# Reading a Protein Interface, One Trial at a Time

Our target is a DUF4375 domain-containing protein from Flavobacterium, and the sequence we use may cover just one domain of it.

Target sequence: MKYSLFIFLFLWPLWGWGQAQPKKKKTPNTTTTAAHSEKSKLPDEIDRTLKLKLAVIQYFVAQPDDKGETLFWQTKGKLTFGIVNYTEAQNPVFKELFIKQYHEMYKEYILMISQGDVAATTTFMQLLVRHELEYRALLTPEQLTLYRNAFQTMETSNRQTYDSYTGLFFSDSLLQAYQNGFR

Starting binder: SDEILEELLEFFEDNLPQVISILIFIMSEDGNKGDFPNREELKEELEKSMRESIEELKRRLKR

Co-folded model of the target and the binder:
């Protein structure tokens, strides 16, 4: 039985490359970052992208039963396939990694929102960085090049698509910014 | 303290259209195989789910 993953690849170019600029209404309150920055010690781009990632994570965590885990690994797996075209042999390796990372992220997300302090937030950010490095370690050198090039292209030519992928992934520039934010 | 949860809730409420747009983008490849008119149904489901999440987190703040 063929999986629908090949059908989803046909939709990829329409979504990833068609937008040159994010619309203003996609960020309906740009003064929100200014109003919140007096309470936040994080650089604005780290703070903004972390909150986007947390919104996406909250959606998965709030799903009933094991639906959140299933949606997470399936969604990240499909997006990964669209970028790096991984093999059937790699599919179960990505699935196993994403399931493990979902449970680690779920646990630390719950701790962060229940404790609500800077140390818990820093620990969560460090987890997200570790997860990205673990993910990149599964990519072949060629796949890593495809991955990095896709994000470089999105970052310069399609902010809306870049922000959407930032919910689950890191560009090189963002990963470096997060890593430097721990110093 | 509840400061981080309060900031997160303000972000979710202030930026809900962007959050929903992101979720539609990442989720539509998962379940909408060639039927893009169902995009509005997906949007409504995501909005409901995220608003329920916001209300649950608000109840947590009262604790």
């Amino acid at each position: 039985m063929k999986y629908s993953l090949f059908i989803f690849l046909f939709l990829w170019p329409l979504w990833g490359w068609g937008q040159a600029q994010p619309k203003k209404k996609k960020t309906p309150n740009t003064t929100t970052t200014a109003a919140h920055s007096e309470k936040s010690k994080l650089p604005d781009e780290i703070d903004r992208t972390l909150k986007l990632k947390l919104a996406v994570i909250q959606y998965f965590v709030a799903q009933p039963d094991d639906k959140g885990e299933t949606l997470f690994w399936q969604t990240k797996g499909k997006l990964t396939f669209g970028i790096v075209n991984y093999t059937e042999a790699q599919n179960p390796v990505f699935k196993e990694l994403f399931i493990k990372q979902y449970h680690e992220m779920y646990k630390e997300y719950i701790l962060m929102i229940s404790q609500g302090d800077v140390a818990a937030t820093t620990t969560f950010m460090q987890l997200l960085v570790r997860h990205e490095l673990e993910y990149r370690a599964l990519l072949t050198p060629e796949q890593l090049t495809l991955y990095r090039n896709a994000f470089q292209t999105m970052e310069t030519s399609n902010r809306q698509t870049y922000d959407s992928y930032t919910g689950l992934f890191f560009s090189d520039s963002l990963l470096q910014a997060y890593q430097n934010g721990f110093r | 303290s509840d400061e981080i949860l309060e900031e997160l809730l303000e972000f979710f409420e202030d930026n809900l259209p962007q959050v929903i747009s992101i979720l539609i983008f990442i989720m539509s490849e998962d379940g909408n195989k060639g039927d893009f008119p169902n995009r509005e149904e997906l949007k409504e489901e995501l909005e409901k789910s995220m608003r329920e999440s916001i209300e649950e987190l608000k109840r947590r703040l009262k604790r």

The site is mostly helical. One target helix presents Leu52, Leu54, Ala55, Val56 and Tyr59 among polar neighbors such as Lys51 and Gln58, and further surface comes from the stretches around Leu79 and Ser164. Against this lies a 63-residue minibinder, two helices joined by a loop.

None of these binders has been made or tested, so every structure and binding effect here is computed. In each trial, a script alters the best design so far, which we call the baseline.

## 1. Position 4

We begin with phenylalanine in place of Ile4, on the binder's first helix. The isoleucine only grazes the target's Gly116, Asp117, Val118 and Thr121.

In simulations of the complex, the variant is predicted to bind more favorably than the starting design, and it becomes the baseline. The ring rests against the target's Met112, and the binder shifts, bringing its Leu8 to the target's Lys51 and its Phe11 to Arg48. The larger side chain probably reaches surface that isoleucine could not use.

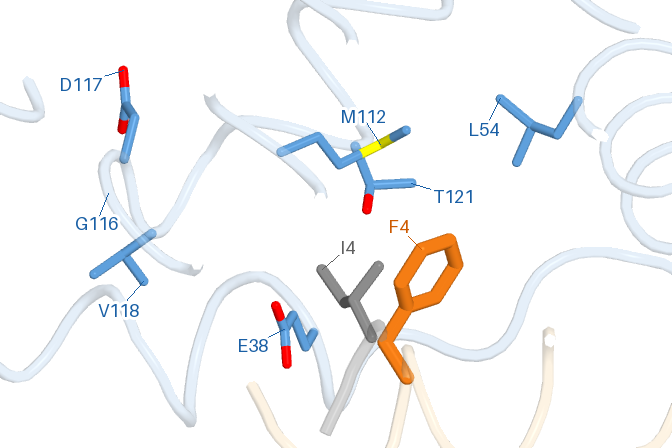
Phenylalanine in place of Ile4, with the old side chain gray, the new one orange, and target residues including Leu54, Met112 and Thr121 blue. Throughout, dashed lines are the polar contacts of just the one model drawn; only those that persist from model to model count as bonds in the text.

## 2. Position 49

Next comes tyrosine in place of Ser49, on the second helix. The serine lies against the target's Tyr59 and hydrogen-bonds to Gln63.

We try it, and binding drops sharply, per the model, so the baseline stays. The tyrosine touches the target's Tyr59 and Ala62 and hydrogen-bonds to the Tyr59 backbone, but the Gln63 bond is gone. The binder moves, and its Met27 leaves the target's Leu71. A ring seems too bulky to fit here without disturbing the rest.

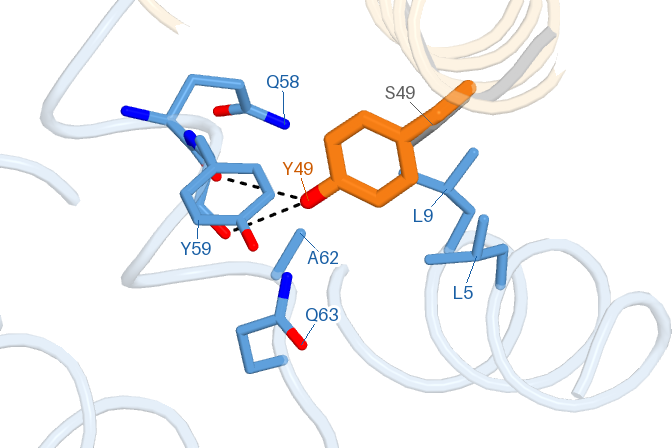
Tyrosine in place of Ser49 near the target's Tyr59, Ala62 and Gln63, with the old binder laid onto the new pose.

## 3. Position 53

One turn along, we put arginine in place of Ser53, which nestles against the target's Gln58 and hydrogen-bonds to it.

Once arginine is introduced, the design is predicted to be a far weaker binder, and we keep the serine. Arginine still touches Gln58, but without the hydrogen bond. The pose shifts: despite some new contacts, the binder's Phe12, Phe25 and Ile26 each lose a partner, and its Glu7 approaches the target's Asp47, a like charge. This spot probably suits a short hydrogen-bonding group.

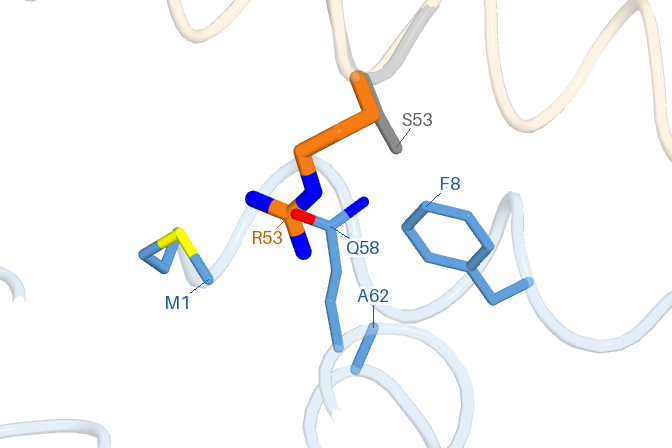
Arginine in place of Ser53 near the target's Gln58 and Ala62, with the old binder laid onto the new pose.

## 4. Positions 21, 26 and 50

Here we have aspartate in place of Ser21, leucine in place of Ile26, and leucine in place of Met50. On the target, the serine brushes Gln160, the isoleucine meets Thr75, Leu79 and Leu168, and the methionine lies on Tyr59.

In this binder, the combination reduces predicted binding and is set aside. Asp21 finds no lasting partner. Leu26 trades the target's Thr75 for Val56, while Leu50 leaves Tyr59 and only skims Ala55. As the binder shifts, its Phe11, Phe12 and Gln18 lose contacts too. Giving up Tyr59 may be costly, but we cannot single out one substitution.

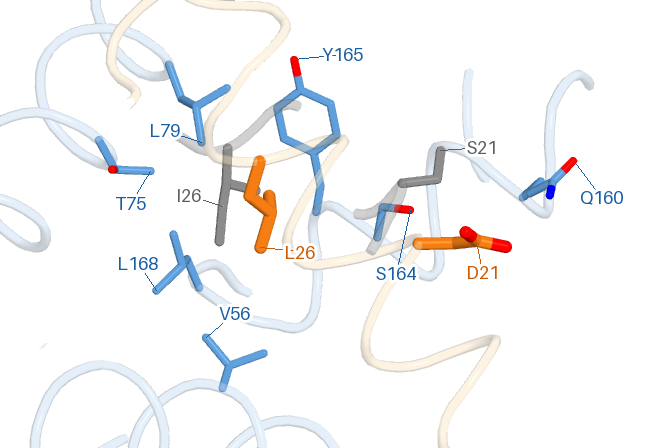
Leucine in place of Ile26 and aspartate in place of Ser21, with target residues including Val56, Leu79, Gln160 and Leu168.

## 5. Position 22

Now consider glutamine in place of Ile22, which sits midway along the first helix against the target's Leu52 and Ser164.

In simulations, this variant is predicted to bind far less favorably than the baseline, which stands. No reliable arrangement of the complex emerges, so we have no new contacts to read. Plausibly, a polar amide is a poor replacement for hydrocarbon beside a leucine.

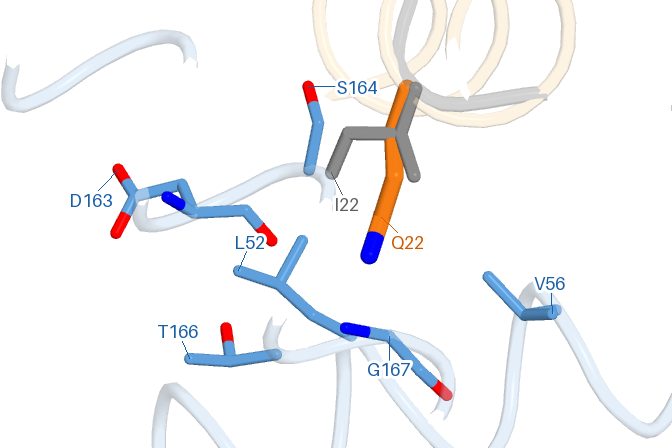
Glutamine in place of Ile22 near the target's Leu52, Val56 and Ser164, with the variant laid onto the earlier design's pose.

## 6. Positions 12 and 25

This trial pairs alanine in place of Phe12 with tyrosine in place of Phe25. Phe12 covers the target's Leu54, Ala55 and Gln58, and Phe25 covers Thr161, Ser164 and Tyr165.

With both tried together, modelled binding falls steeply, and neither is kept. Again the binder has no dependable placement. Stripping the ring from position 12 is the larger chemical change and the natural suspect, though the added hydroxyl at 25 could contribute.

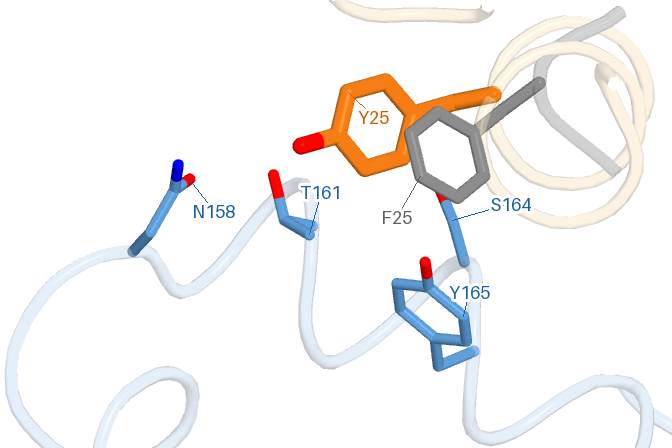
Tyrosine in place of Phe25 near the target's Thr161, Ser164 and Tyr165, with the variant laid onto the earlier design's pose.

## 7. Position 22

We return to the residue beside the target's Leu52 and Ser164, with leucine in place of Ile22.

Once leucine is in, we have a much weaker binder by prediction, so isoleucine stays. Leucine keeps both partners and adds the target's Val56. But the pose moves, separating the binder's Phe11 from Arg48, Gln18 from Leu52, and Ile26 from Leu79. Taken with the glutamine result, this suggests that being nonpolar is not enough: isoleucine's branch close to the backbone may set the fit.

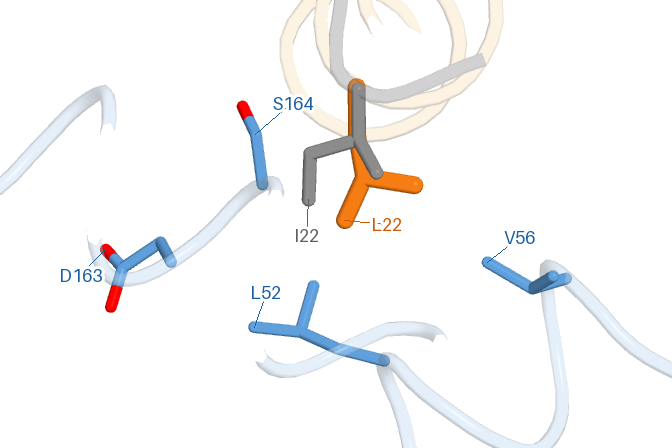
Leucine in place of Ile22, with the target's Leu52, Val56, Asp163 and Ser164.

## 8. Position 25

Here is methionine in place of Phe25, the ring that lies on the target's Thr161, Ser164 and Tyr165.

This substitution leaves predicted binding about the same, and the baseline is unchanged. Methionine keeps Ser164 and Tyr165 and lets go of Thr161. Apparently this partly polar patch does not require an aromatic ring.

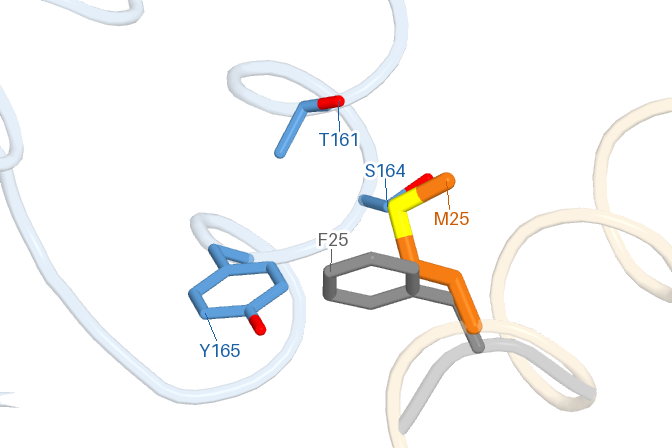
Methionine in place of Phe25, with the target's Thr161, Ser164 and Tyr165.

## 9. Positions 25, 26 and 30

We now combine glutamate in place of Phe25, leucine in place of Ile26, and valine in place of Asp30. Phe25 meets the target's Thr161, Ser164 and Tyr165, and Ile26 meets Thr75, Leu79 and Leu168. Asp30, in the loop, has no consistent partner in the baseline.

In simulations, the variant's predicted binding is more favorable, and all three substitutions enter the baseline. Glu25 hydrogen-bonds to the target's Thr161 and Ser164. Leu26 reaches Val56, Leu79, Ser164, Tyr165 and Leu168, while Val30 leans on Gln74 and Lys78.

A carboxylate facing hydroxyls, with a leucine covering the hydrophobic surface next door, makes chemical sense. Still, Leu26 also appeared in the less favorable combination of trial 4, so the credit belongs to the set.

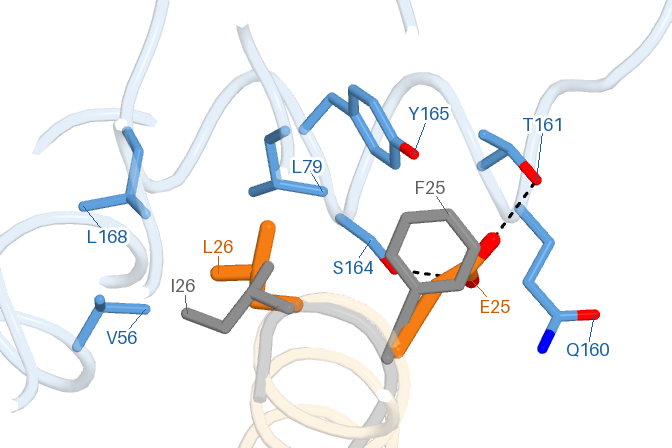
Leucine in place of Ile26 and glutamate in place of Phe25, with target residues including Val56, Thr161, Ser164 and Tyr165.

## 10. Positions 5 and 11

Next we take phenylalanine in place of Leu5 and tryptophan in place of Phe11. The binder's Leu5 touches the target's Ile113, and Phe11 lies along Arg48, Lys51 and Leu52.

We try the pair, and binding drops, per the model, so both are left behind. Phe5 simply keeps Ile113, while Trp11 loses Arg48. The binder shifts, breaking its Gln18 hydrogen bond to Arg48 and its Glu29 contact with the target's Lys78. The extra bulk seems to displace the helix without finding new partners, though either ring could be responsible.

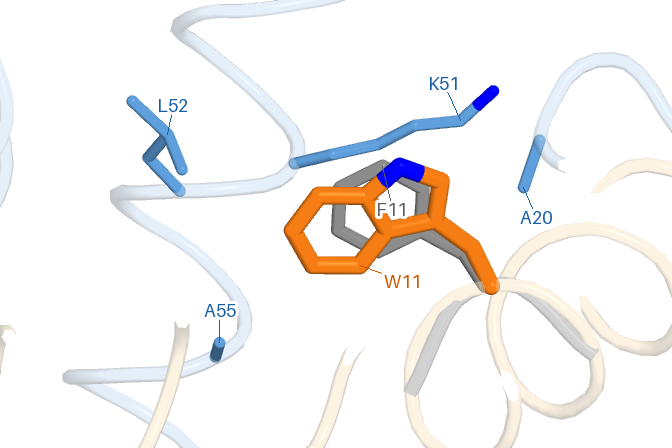
Tryptophan in place of Phe11 near the target's Lys51, Leu52 and Ala55, with the old binder laid onto the new pose.

## 11. Positions 8 and 46

This time it is valine in place of Leu8 and phenylalanine in place of Leu46. Leu8 touches the target's Lys51 and Leu54, and Leu46 touches Tyr59.

With these introduced, the binder is predicted to be neither tighter nor weaker, and the baseline holds. The shorter valine hardly reaches its partners, while Phe46 stays on Tyr59. The binder's Glu45 gains a hydrogen bond to that tyrosine, but Phe11 and Gln18 lose the target's Arg48. Gains and losses may cancel.

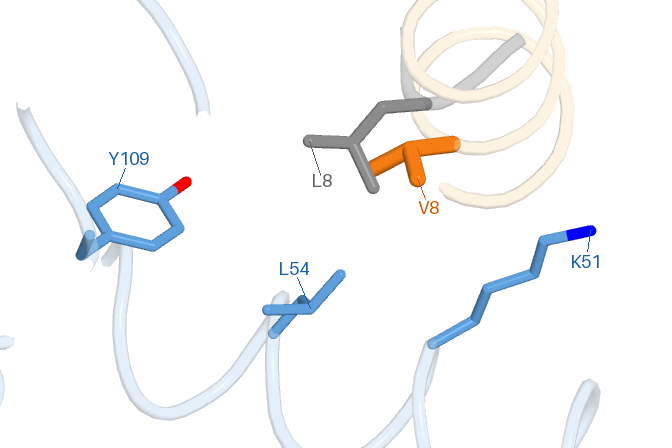
Valine in place of Leu8, with the target's Lys51, Leu54 and Tyr109.

## 12. Position 30

Back in the loop, we put threonine in place of Val30, which rests on the target's Gln74 and Lys78.

In this binder, threonine does not appreciably alter computed binding, and valine remains. Thr30 settles against the target's Thr75 and Leu79, and the binder's Ile22 picks up Asp163. The two side chains have similar shapes, which may matter more here than polarity.

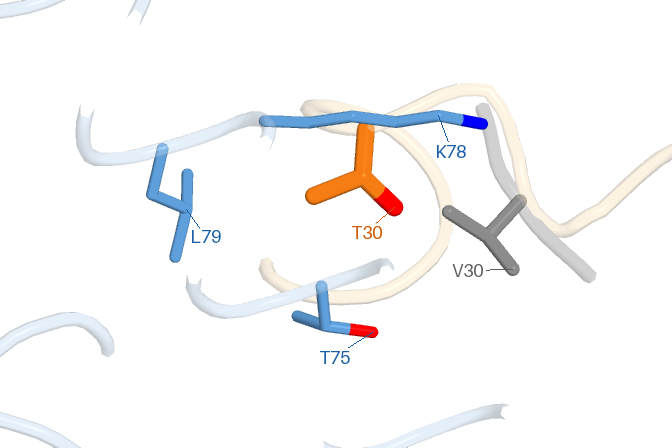
Threonine in place of Val30 near the target's Thr75, Lys78 and Leu79, with the old binder laid onto the new pose.

## 13. Positions 3, 57 and 60

Near the binder's ends, we try valine in place of Glu3, tyrosine in place of Leu57, and glutamine in place of Arg60. Their contacts with the target are faint: Glu3 with Lys39, Leu57 with Gln58 and Ile113, and Arg60 with Ile113 and Ser114.

In simulations, this variant is predicted to bind less favorably than the baseline, and it goes no further. Val3 has no regular partner. Tyr57 engages the target's N-terminal segment, hydrogen-bonding to the Lys2 backbone and touching Leu5, Phe6 and Leu9, and Gln60 also meets the target's Leu5. Meanwhile, the binder shifts, its Leu46 and Ser49 leave Tyr59, and Ser49 loses its bond to Gln63. The new contacts apparently do not repay those losses.

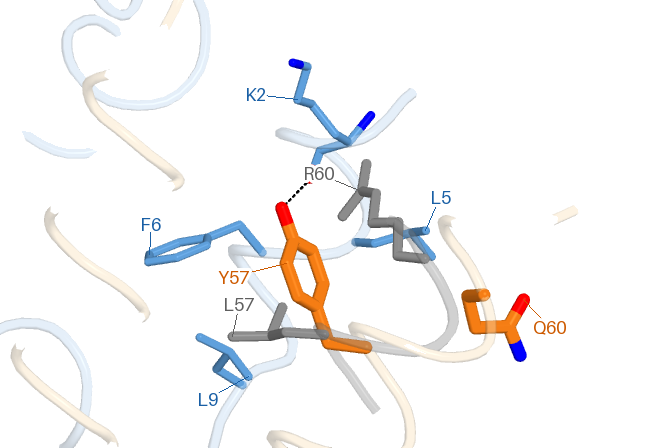
Tyrosine in place of Leu57 and glutamine in place of Arg60 near the target's Lys2, Leu5, Phe6 and Leu9, with the old binder laid onto the new pose.

## 14. Positions 12 and 18

Now we have lysine in place of Phe12 and glutamate in place of Gln18. Phe12 spans the target's Leu54, Ala55 and Gln58, while Gln18 touches Leu52 and hydrogen-bonds to Arg48.

We try them, and predicted binding plunges, so neither is adopted. Lys12 retains only Ala55. We might expect Glu18 to pair with Arg48, but it makes no stable contact. The pose shifts, and the binder's Phe11, Leu26 and Ser49 lose partners. As in trial 6, a large predicted loss accompanies removal of the ring at 12, but again a second substitution clouds the cause.

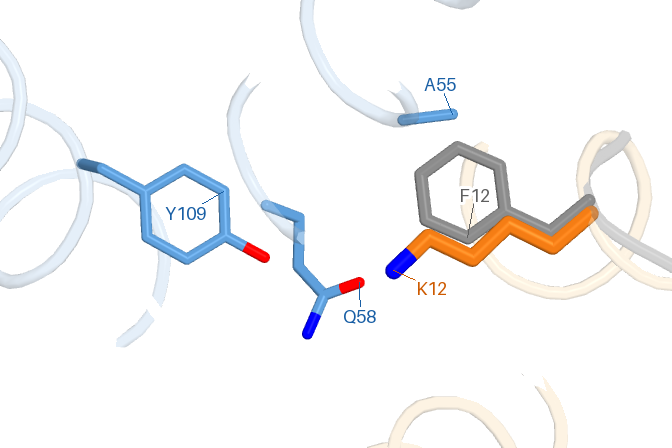
Lysine in place of Phe12 near the target's Ala55, Gln58 and Tyr109, with the old binder laid onto the new pose.

## 15. Positions 12 and 27

Here we pair tryptophan in place of Phe12 with leucine in place of Met27. Phe12 covers the target's Leu54, Ala55 and Gln58, and Met27 touches Tyr59, Phe60 and Leu71.

Once these are introduced, the design is predicted to be a tighter binder, and it becomes the baseline. Trp12 keeps the old partners and adds a hydrogen bond to the backbone of the target's Lys51. Leu27 holds Tyr59 and Phe60 but not Leu71, and the binder's Met50 gains Ala55. Against that, its Leu26 loses Leu79, Glu29 loses Lys78, and Ser49 loses its bond to Gln63.

Tryptophan offers a broad ring plus a hydrogen-bond donor, an appealing explanation, though Leu27 may share the credit.

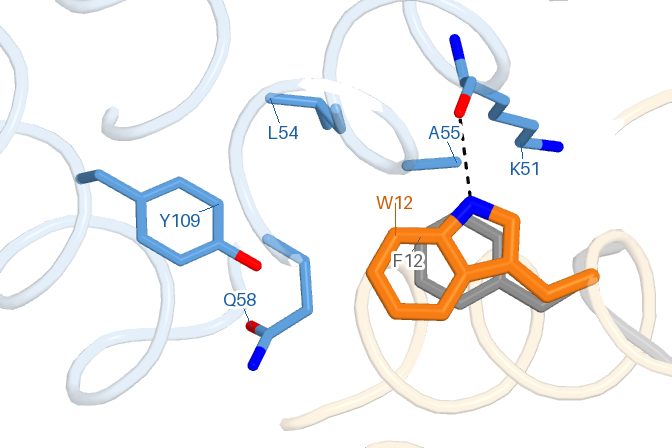
Tryptophan in place of Phe12 near the target's Lys51, Leu54, Ala55 and Gln58, with the old binder laid onto the new pose.

## What this target wants

The best design overall comes from trial 15 and carries Phe4, Trp12, Glu25, Leu26, Leu27 and Val30. It is predicted to bind far more favorably than the start, with a confidently modelled interface.

Final binder: SDEFLEELLEFWEDNLPQVISILIELLSEVGNKGDFPNREELKEELEKSMRESIEELKRRLKR

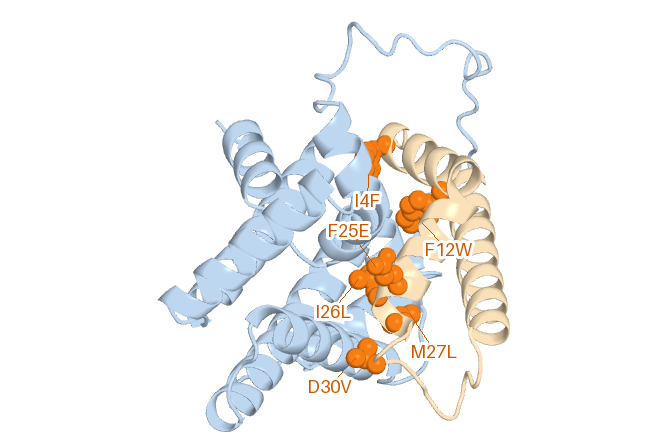
The whole final complex, with the target pale blue, the binder pale orange, and side chains that differ from the start as orange spheres.

The predictions favor a largely hydrophobic face on the binder's first helix. Phenylalanine suits position 4, ending up against the target's Leu54 and Thr121. Phe11 lies along Lys51 and Leu52, and a large aromatic at 12 covers Leu54, Ala55 and Gln58. Position 22 favors isoleucine beside Leu52, and leucines at 26 and 27 meet the surface around Val56, Phe60 and Leu168.

Polar groups fit where they have partners. In the best design, the binder's Glu25 bonds to the target's Thr161 and Ser164, Gln18 to Arg48, and Glu7 to Lys51. In the loop, valine or threonine serves at 30. On the second helix, the predictions favor keeping Leu46 and Met50 against the target's Tyr59, with small serines at 49 and 53.

They argue against bulky side chains at those serines, against glutamine or even leucine at 22, and probably against removing the ring at 12. Above all, they disfavor new contacts that come at the price of the fit along the target's helix from Lys51 to Tyr59.